# Editing a nanobody against an MGMT family protein

The target was an MGMT family protein from an Anaerolineales bacterium.

Target sequence: MSIELEQDAIVDIKERQIRYFGGAGKMLLPSRATIVALLQQIPEQKLITTDMVRRRLANQFNVQGTCPVTTKKALQAIAADNREAVAYWRVIKQNGELTGYCPGGQAQHAVLLQQEGITVEPKGKGLRVVQFRDRLVG

Starting nanobody, numbered sequentially along the chain: EVQLVESGGGLVQAGGSLRLSCAASGSISSFYAVGWYRQAPGKQRVVVASIFSDGTTEYSNSVKGRFTISRDNAKNTVYLQMNSLKPEDTAVYYCWLLSSSGRFYWGQGTQVTVSS

All structures and binding effects described here were computed, not measured.

## L98→F/S100→L

In the L98→F/S100→L mutant, the binder's predicted hold on the target was weaker. In the parent, here the starting nanobody, L98 in CDR3 rested against target L127, and S100 grazed target P122. The mutant could not be placed reliably on the target, so its contacts were unknown. Both edits added bulk, but neither could be blamed alone.

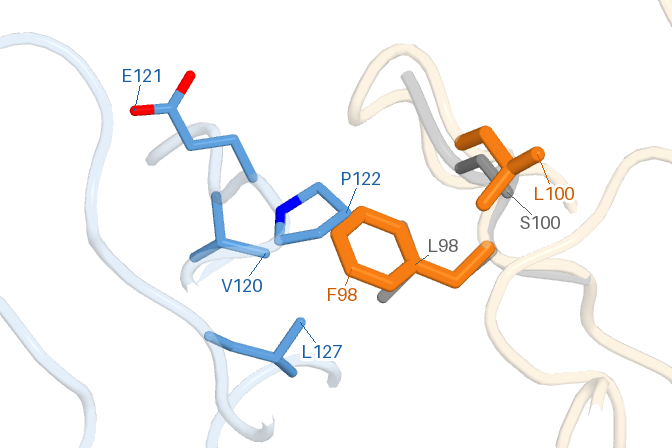
L98→F/S100→L near target V120, E121, P122 and L127, with old side chains gray, new ones orange and target residues blue. Each close-up shows one of several predicted models, with close polar atoms joined by dashes; the description keeps to bonds found in a majority of the models.

## S50→D/F104→W

The binder carrying S50→D/F104→W was predicted to underperform the parent. S50 in CDR2 had brushed target A107, while F104 in CDR3 had lain against A110, V111 and Q114 on the same target helix. No dependable binding geometry emerged. A charge beside the nonpolar A107 or a larger ring against the helix could have been responsible.

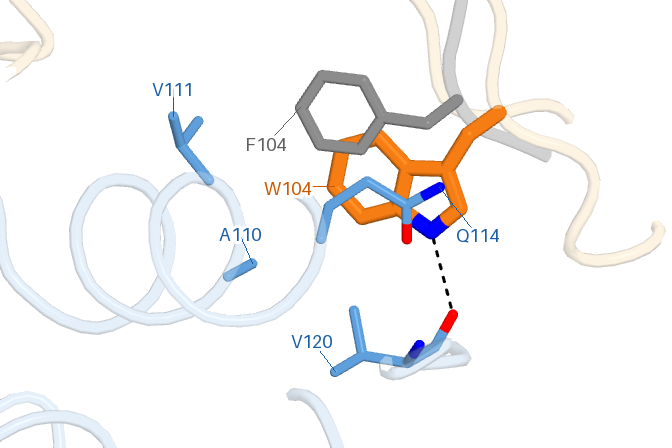
F104→W beside target A110, V111, Q114 and V120.

## Y32→F/L98→M

Compared with the parent, Y32→F/L98→M was computed to bind better. Y32 in CDR1 had contacted target P122 and L127 and hydrogen-bonded to the backbone of K125. F32 gave up that bond but lay against target P122, K125, G126 and L127. M98 kept the leucine's contact with L127.

This stretch of the target may have rewarded close nonpolar contact more than a hydrogen bond, and the flexible methionine may have eased the fit, although the edits were not separated. This mutant became the parent.

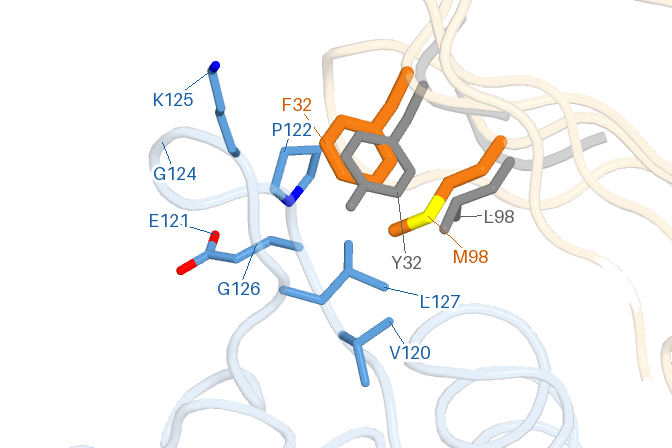
Y32→F/L98→M beside target P122, K125, G126 and L127.

## G102→Y/F104→H

With G102→Y/F104→H, the modelled grip on the target was much weaker. G102 in CDR3 had skimmed target V120, E121 and P122, and F104 had covered A110, V111 and Q114. The mutant's position was too uncertain to interpret. Tyrosine may have crowded a spot suited to glycine, and the smaller, more polar histidine may have matched the helix surface poorly.

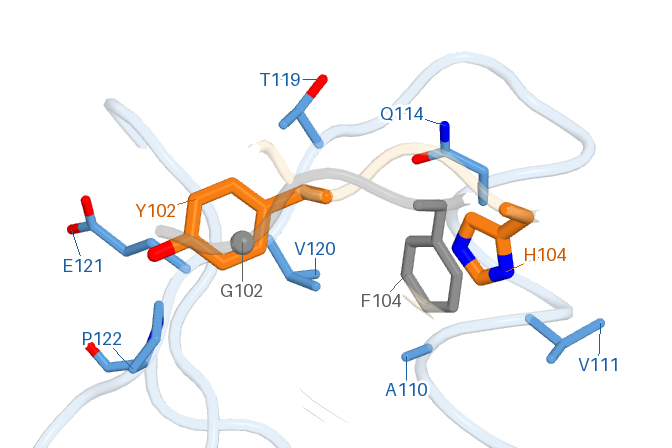
G102→Y/F104→H near target A110, V111, Q114 and V120 to P122.

## M98→A/S100→N

The mutant bearing M98→A/S100→N fell far below the parent in predicted binding. Binder M98 had reached target L127, whereas S100 had only grazed P122. No reliable complex was obtained. Alanine was probably too short to preserve the hydrophobic contact, though asparagine might also have contributed.

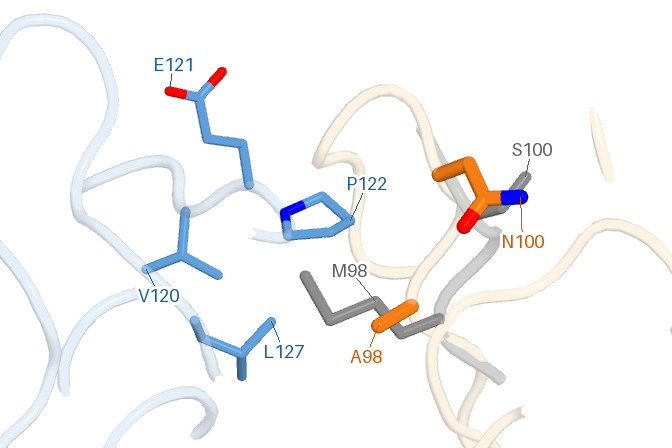
M98→A/S100→N near target V120, E121, P122 and L127.

## F32→Y/F104→V

Set against the parent, F32→Y/F104→V was predicted to be far worse. It restored the original tyrosine beside target P122 and L127 and removed the ring that had met A110, V111 and Q114. The model settled on no clear arrangement. Since the starting binder had docked with Y32, the short valine was the likelier cause. Every replacement of F104 had accompanied a predicted loss, although always with a second edit.

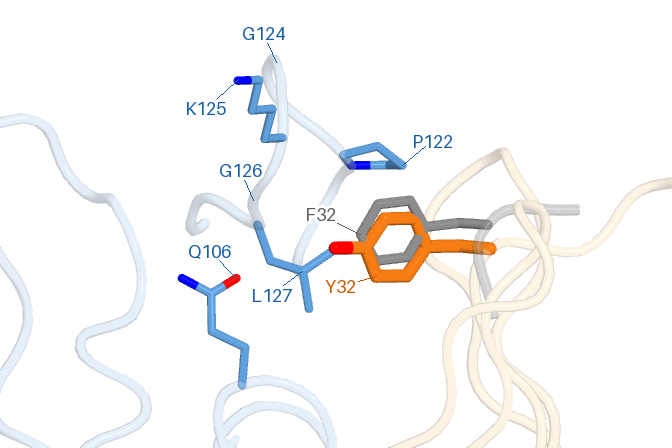
F32→Y beside target P122, K125, G126 and L127.

## S101→R/G102→K

In the S101→R/G102→K mutant, predicted binding was much weaker. Both small CDR3 residues had lightly touched target E121 and P122, and G102 had also skimmed V120. Positive side chains might seem natural partners for E121, yet the mutant could not be docked with confidence. Their length, or the loss of glycine's backbone freedom, may have outweighed any attraction.

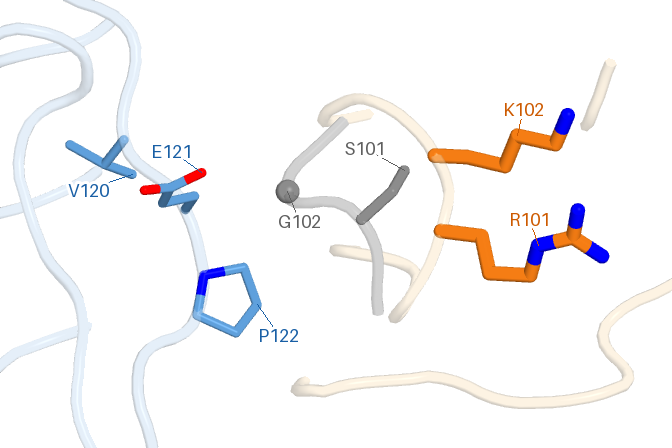
S101→R/G102→K, laid onto the parent's pose, near target V120, E121 and P122.

## F32→T/G102→Q

Carrying F32→T/G102→Q, the binder was expected to underperform the parent. T32 retained target P122 but lost the ring's contacts with K125, G126 and L127, while Q102 met target T119. Elsewhere, binder F52 gained contact with L127 and binder E58 with G105, but framework residues Q44 and R45 parted from target L112 and V111, respectively. The scattered changes suggested a shifted binder whose new contacts did not make up for those lost.

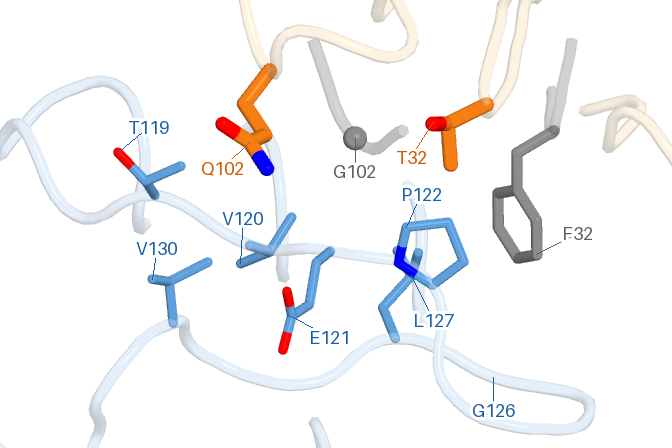
F32→T/G102→Q near target T119, P122, G126 and L127.

## S99→D/S100→F

Relative to the parent, S99→D/S100→F came out better in predicted binding. Both new CDR3 residues merely grazed target P122, as the serines had, so their own contacts did not explain the gain. Nearby, the backbone of binder G102 gained a hydrogen bond to target Q114, while binder Q44 lost contact with L112. The pair may have acted indirectly by adjusting the shape of the loop. Both edits were carried into the new parent.

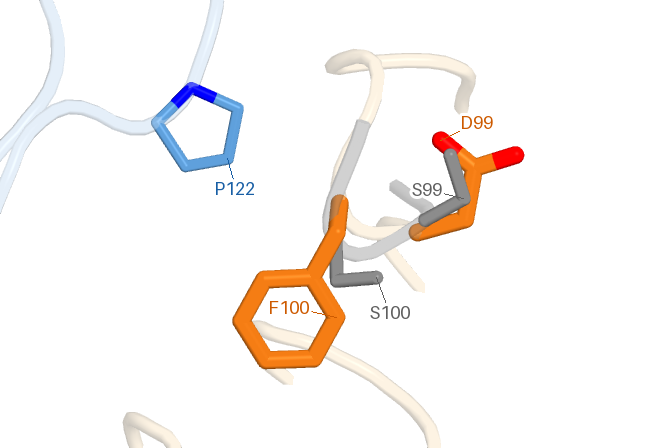
S99→D/S100→F beside target P122.

## V34→L/F52→W

In the V34→L/F52→W mutant, the computed hold on the target was weaker. Position 34 in CDR1 made no steady target contact with either side chain. In CDR2, F52 had made none either, but the larger W52 reached target Q106, A107 and L127, and binder Q44 gained a hydrogen bond to target Y88. However, E58, also in CDR2, lost the hydrogen bond it had made in the parent to the backbone of target Q106. The added contacts brought no net benefit.

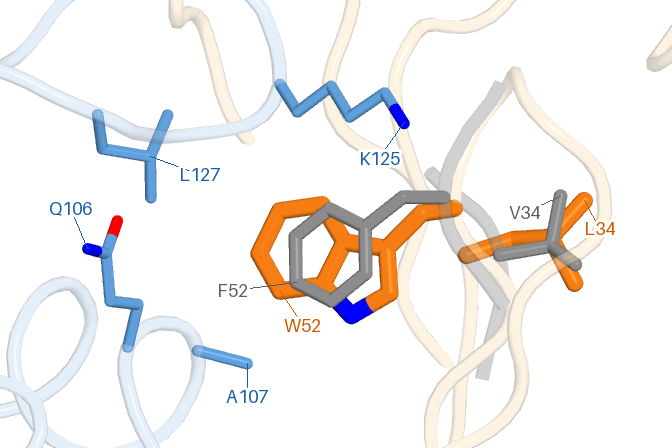
V34→L/F52→W near target Q106, A107, K125 and L127.

## F52→W/S101→W

The binder with F52→W/S101→W was predicted to trail the parent by a wide margin. W52 again met target Q106, A107 and L127, and the bond from binder E58 to Q106 again disappeared. Despite its size, W101 only skimmed target V120, E121 and P122, as serine had. Binder Q44 regained L112 without rescuing the mutant.

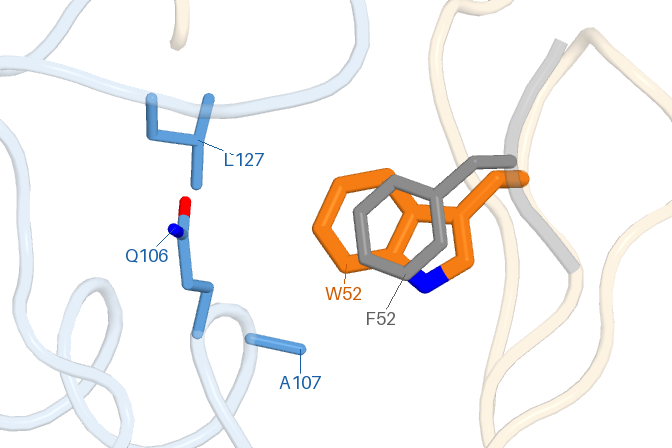
F52→W beside target Q106, A107 and L127.

## F52→W/S53→R

Against the parent, F52→W/S53→R was computed to be far worse. Neither serine nor arginine at CDR2 position 53 engaged the target steadily, so the new charge had no lasting partner there. W52 made the same contacts as before, and binder E58 once more lost its bond to target Q106.

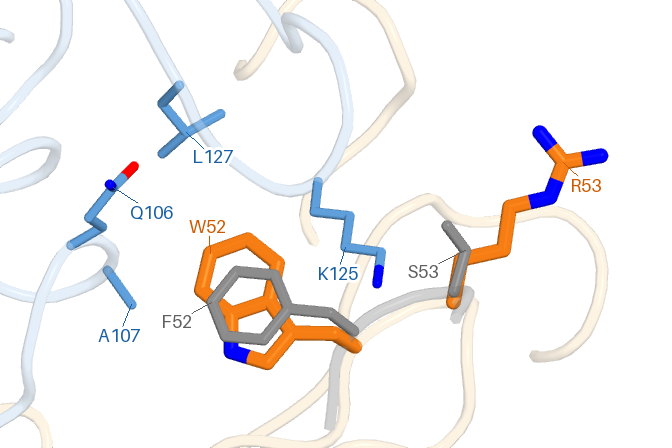
F52→W/S53→R near target Q106, A107, K125 and L127.

## F52→W/T56→S

With F52→W/T56→S, the predicted hold was much weaker. CDR2 position 56 had no steady target contact before or after, and W52 again lay against Q106, A107 and L127. Binder Q44 gained target W89 and L112, and binder R45 gained Q115. The hydrogen bonds from binder E58 to Q106 and from binder G102 to Q114 were both lost, and the extra framework contact apparently could not replace them.

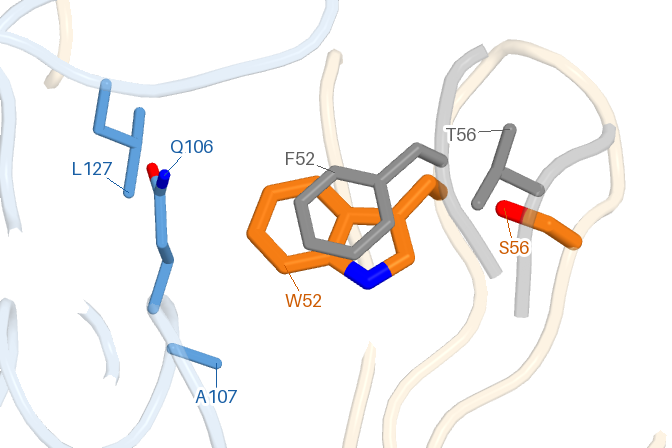
F52→W/T56→S near target Q106, A107 and L127.

## S30→D/F52→W

The mutant carrying S30→D/F52→W greatly underperformed the parent in modelled binding. CDR1 position 30 stayed out of steady contact, and W52 took its usual place. Binder Q44 gained a hydrogen bond to target Y88 and contact with L112, and R45 reached Q115, but the E58 bond was again missing.

W52 was never tested alone. Still, that bond vanished whatever the partner edit, suggesting that the large ring beside target Q106 disturbed it.

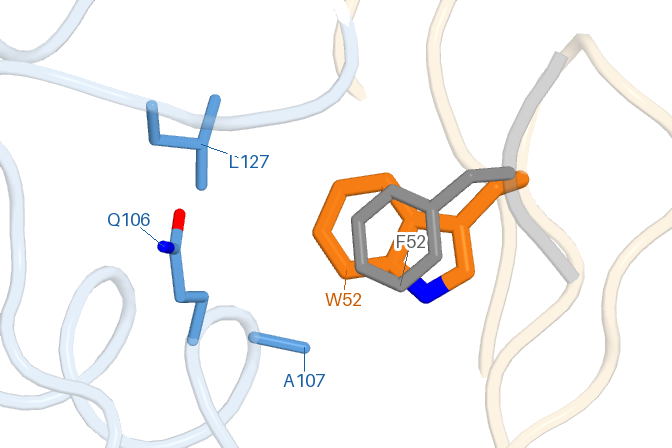
F52→W next to target Q106, A107 and L127.

## E58→D/F100→Y

Compared with the parent, E58→D/F100→Y was predicted to be worse. Binder D58 kept the negative charge but lost the hydrogen bond to the Q106 backbone, only brushing target G104, G105 and Q106. Y100 grazed target P122 just as phenylalanine had. Aspartate, one methylene shorter than glutamate, probably could not reach far enough.

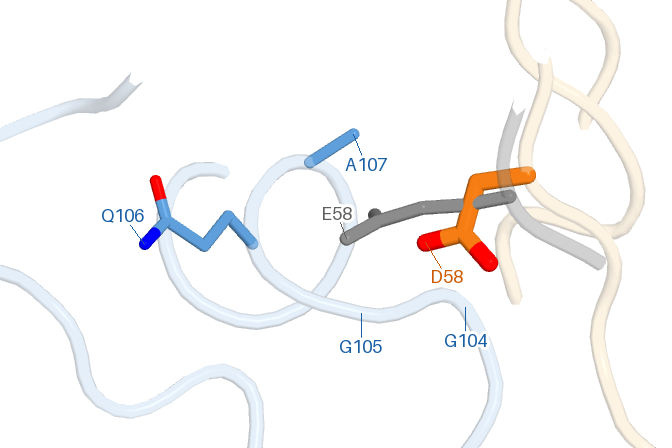
E58→D beside target G104, G105, Q106 and A107.

## E58→Q/S101→R

In the E58→Q/S101→R mutant, the expected hold on the target was much weaker. Binder Q58 had glutamate's length without its charge, and it too lost the bond and only brushed target G104, G105 and Q106. R101 gave up serine's light contact with target V120, E121 and P122. New contacts from binder R45 to Q115 and from V47 to V111 did not compensate. Position 58 seemed to need both reach and a carboxylate, although R101 may have deepened the loss.

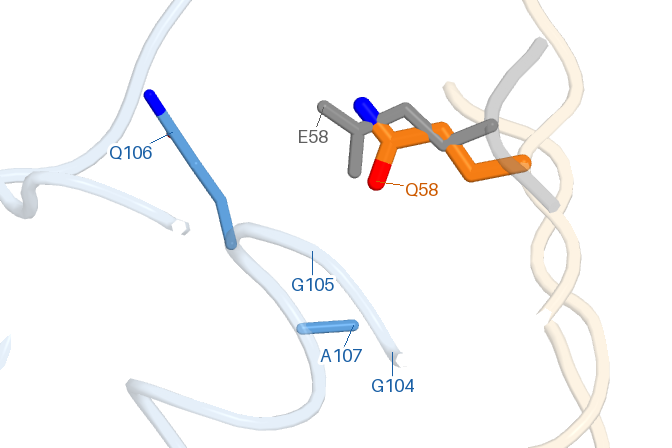
E58→Q beside target G104, G105, Q106 and A107.

## The design carrying Y32→F/L98→M/S99→D/S100→F

The best design overall combined Y32→F/L98→M with S99→D/S100→F. It was predicted to bind far better than the starting nanobody, and its interface was modelled with moderate confidence.

Final sequence: EVQLVESGGGLVQAGGSLRLSCAASGSISSFFAVGWYRQAPGKQRVVVASIFSDGTTEYSNSVKGRFTISRDNAKNTVYLQMNSLKPEDTAVYYCWLMDFSGRFYWGQGTQVTVSS

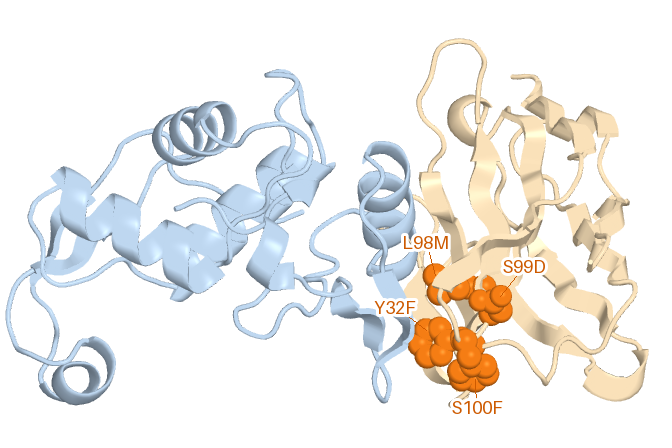
The whole final complex, with the target pale blue, the binder pale orange and the side chains that differ from the start as orange spheres.

## What the predictions favored at this target

The predictions favored nonpolar side chains against the target stretch from P122 to L127, with an aromatic ring at binder position 32 and methionine at 98. On the neighboring target helix, they favored phenylalanine at 104 against A110, V111 and Q114. Binder W96 rested on target A107, and the framework added R45 against V111, V47 against A107 and Q108, and S60 against P103, although these positions were never edited.

Hydrogen bonds completed the interface. Glutamate at binder position 58 reached the Q106 backbone, the R45 and V47 backbones bonded to target Q108, and the G102 backbone bonded to target Q114. That last bond appeared with D99 and F100, which were favored as a pair despite scant direct contact.

Because the edits came in pairs, the lessons for single positions remained inferences. The predictions argued against shrinking 32 or 98, replacing F104 or E58, putting large side chains at 101 or 102, and introducing tryptophan at 52, whose added contacts consistently came with the loss of the E58 hydrogen bond.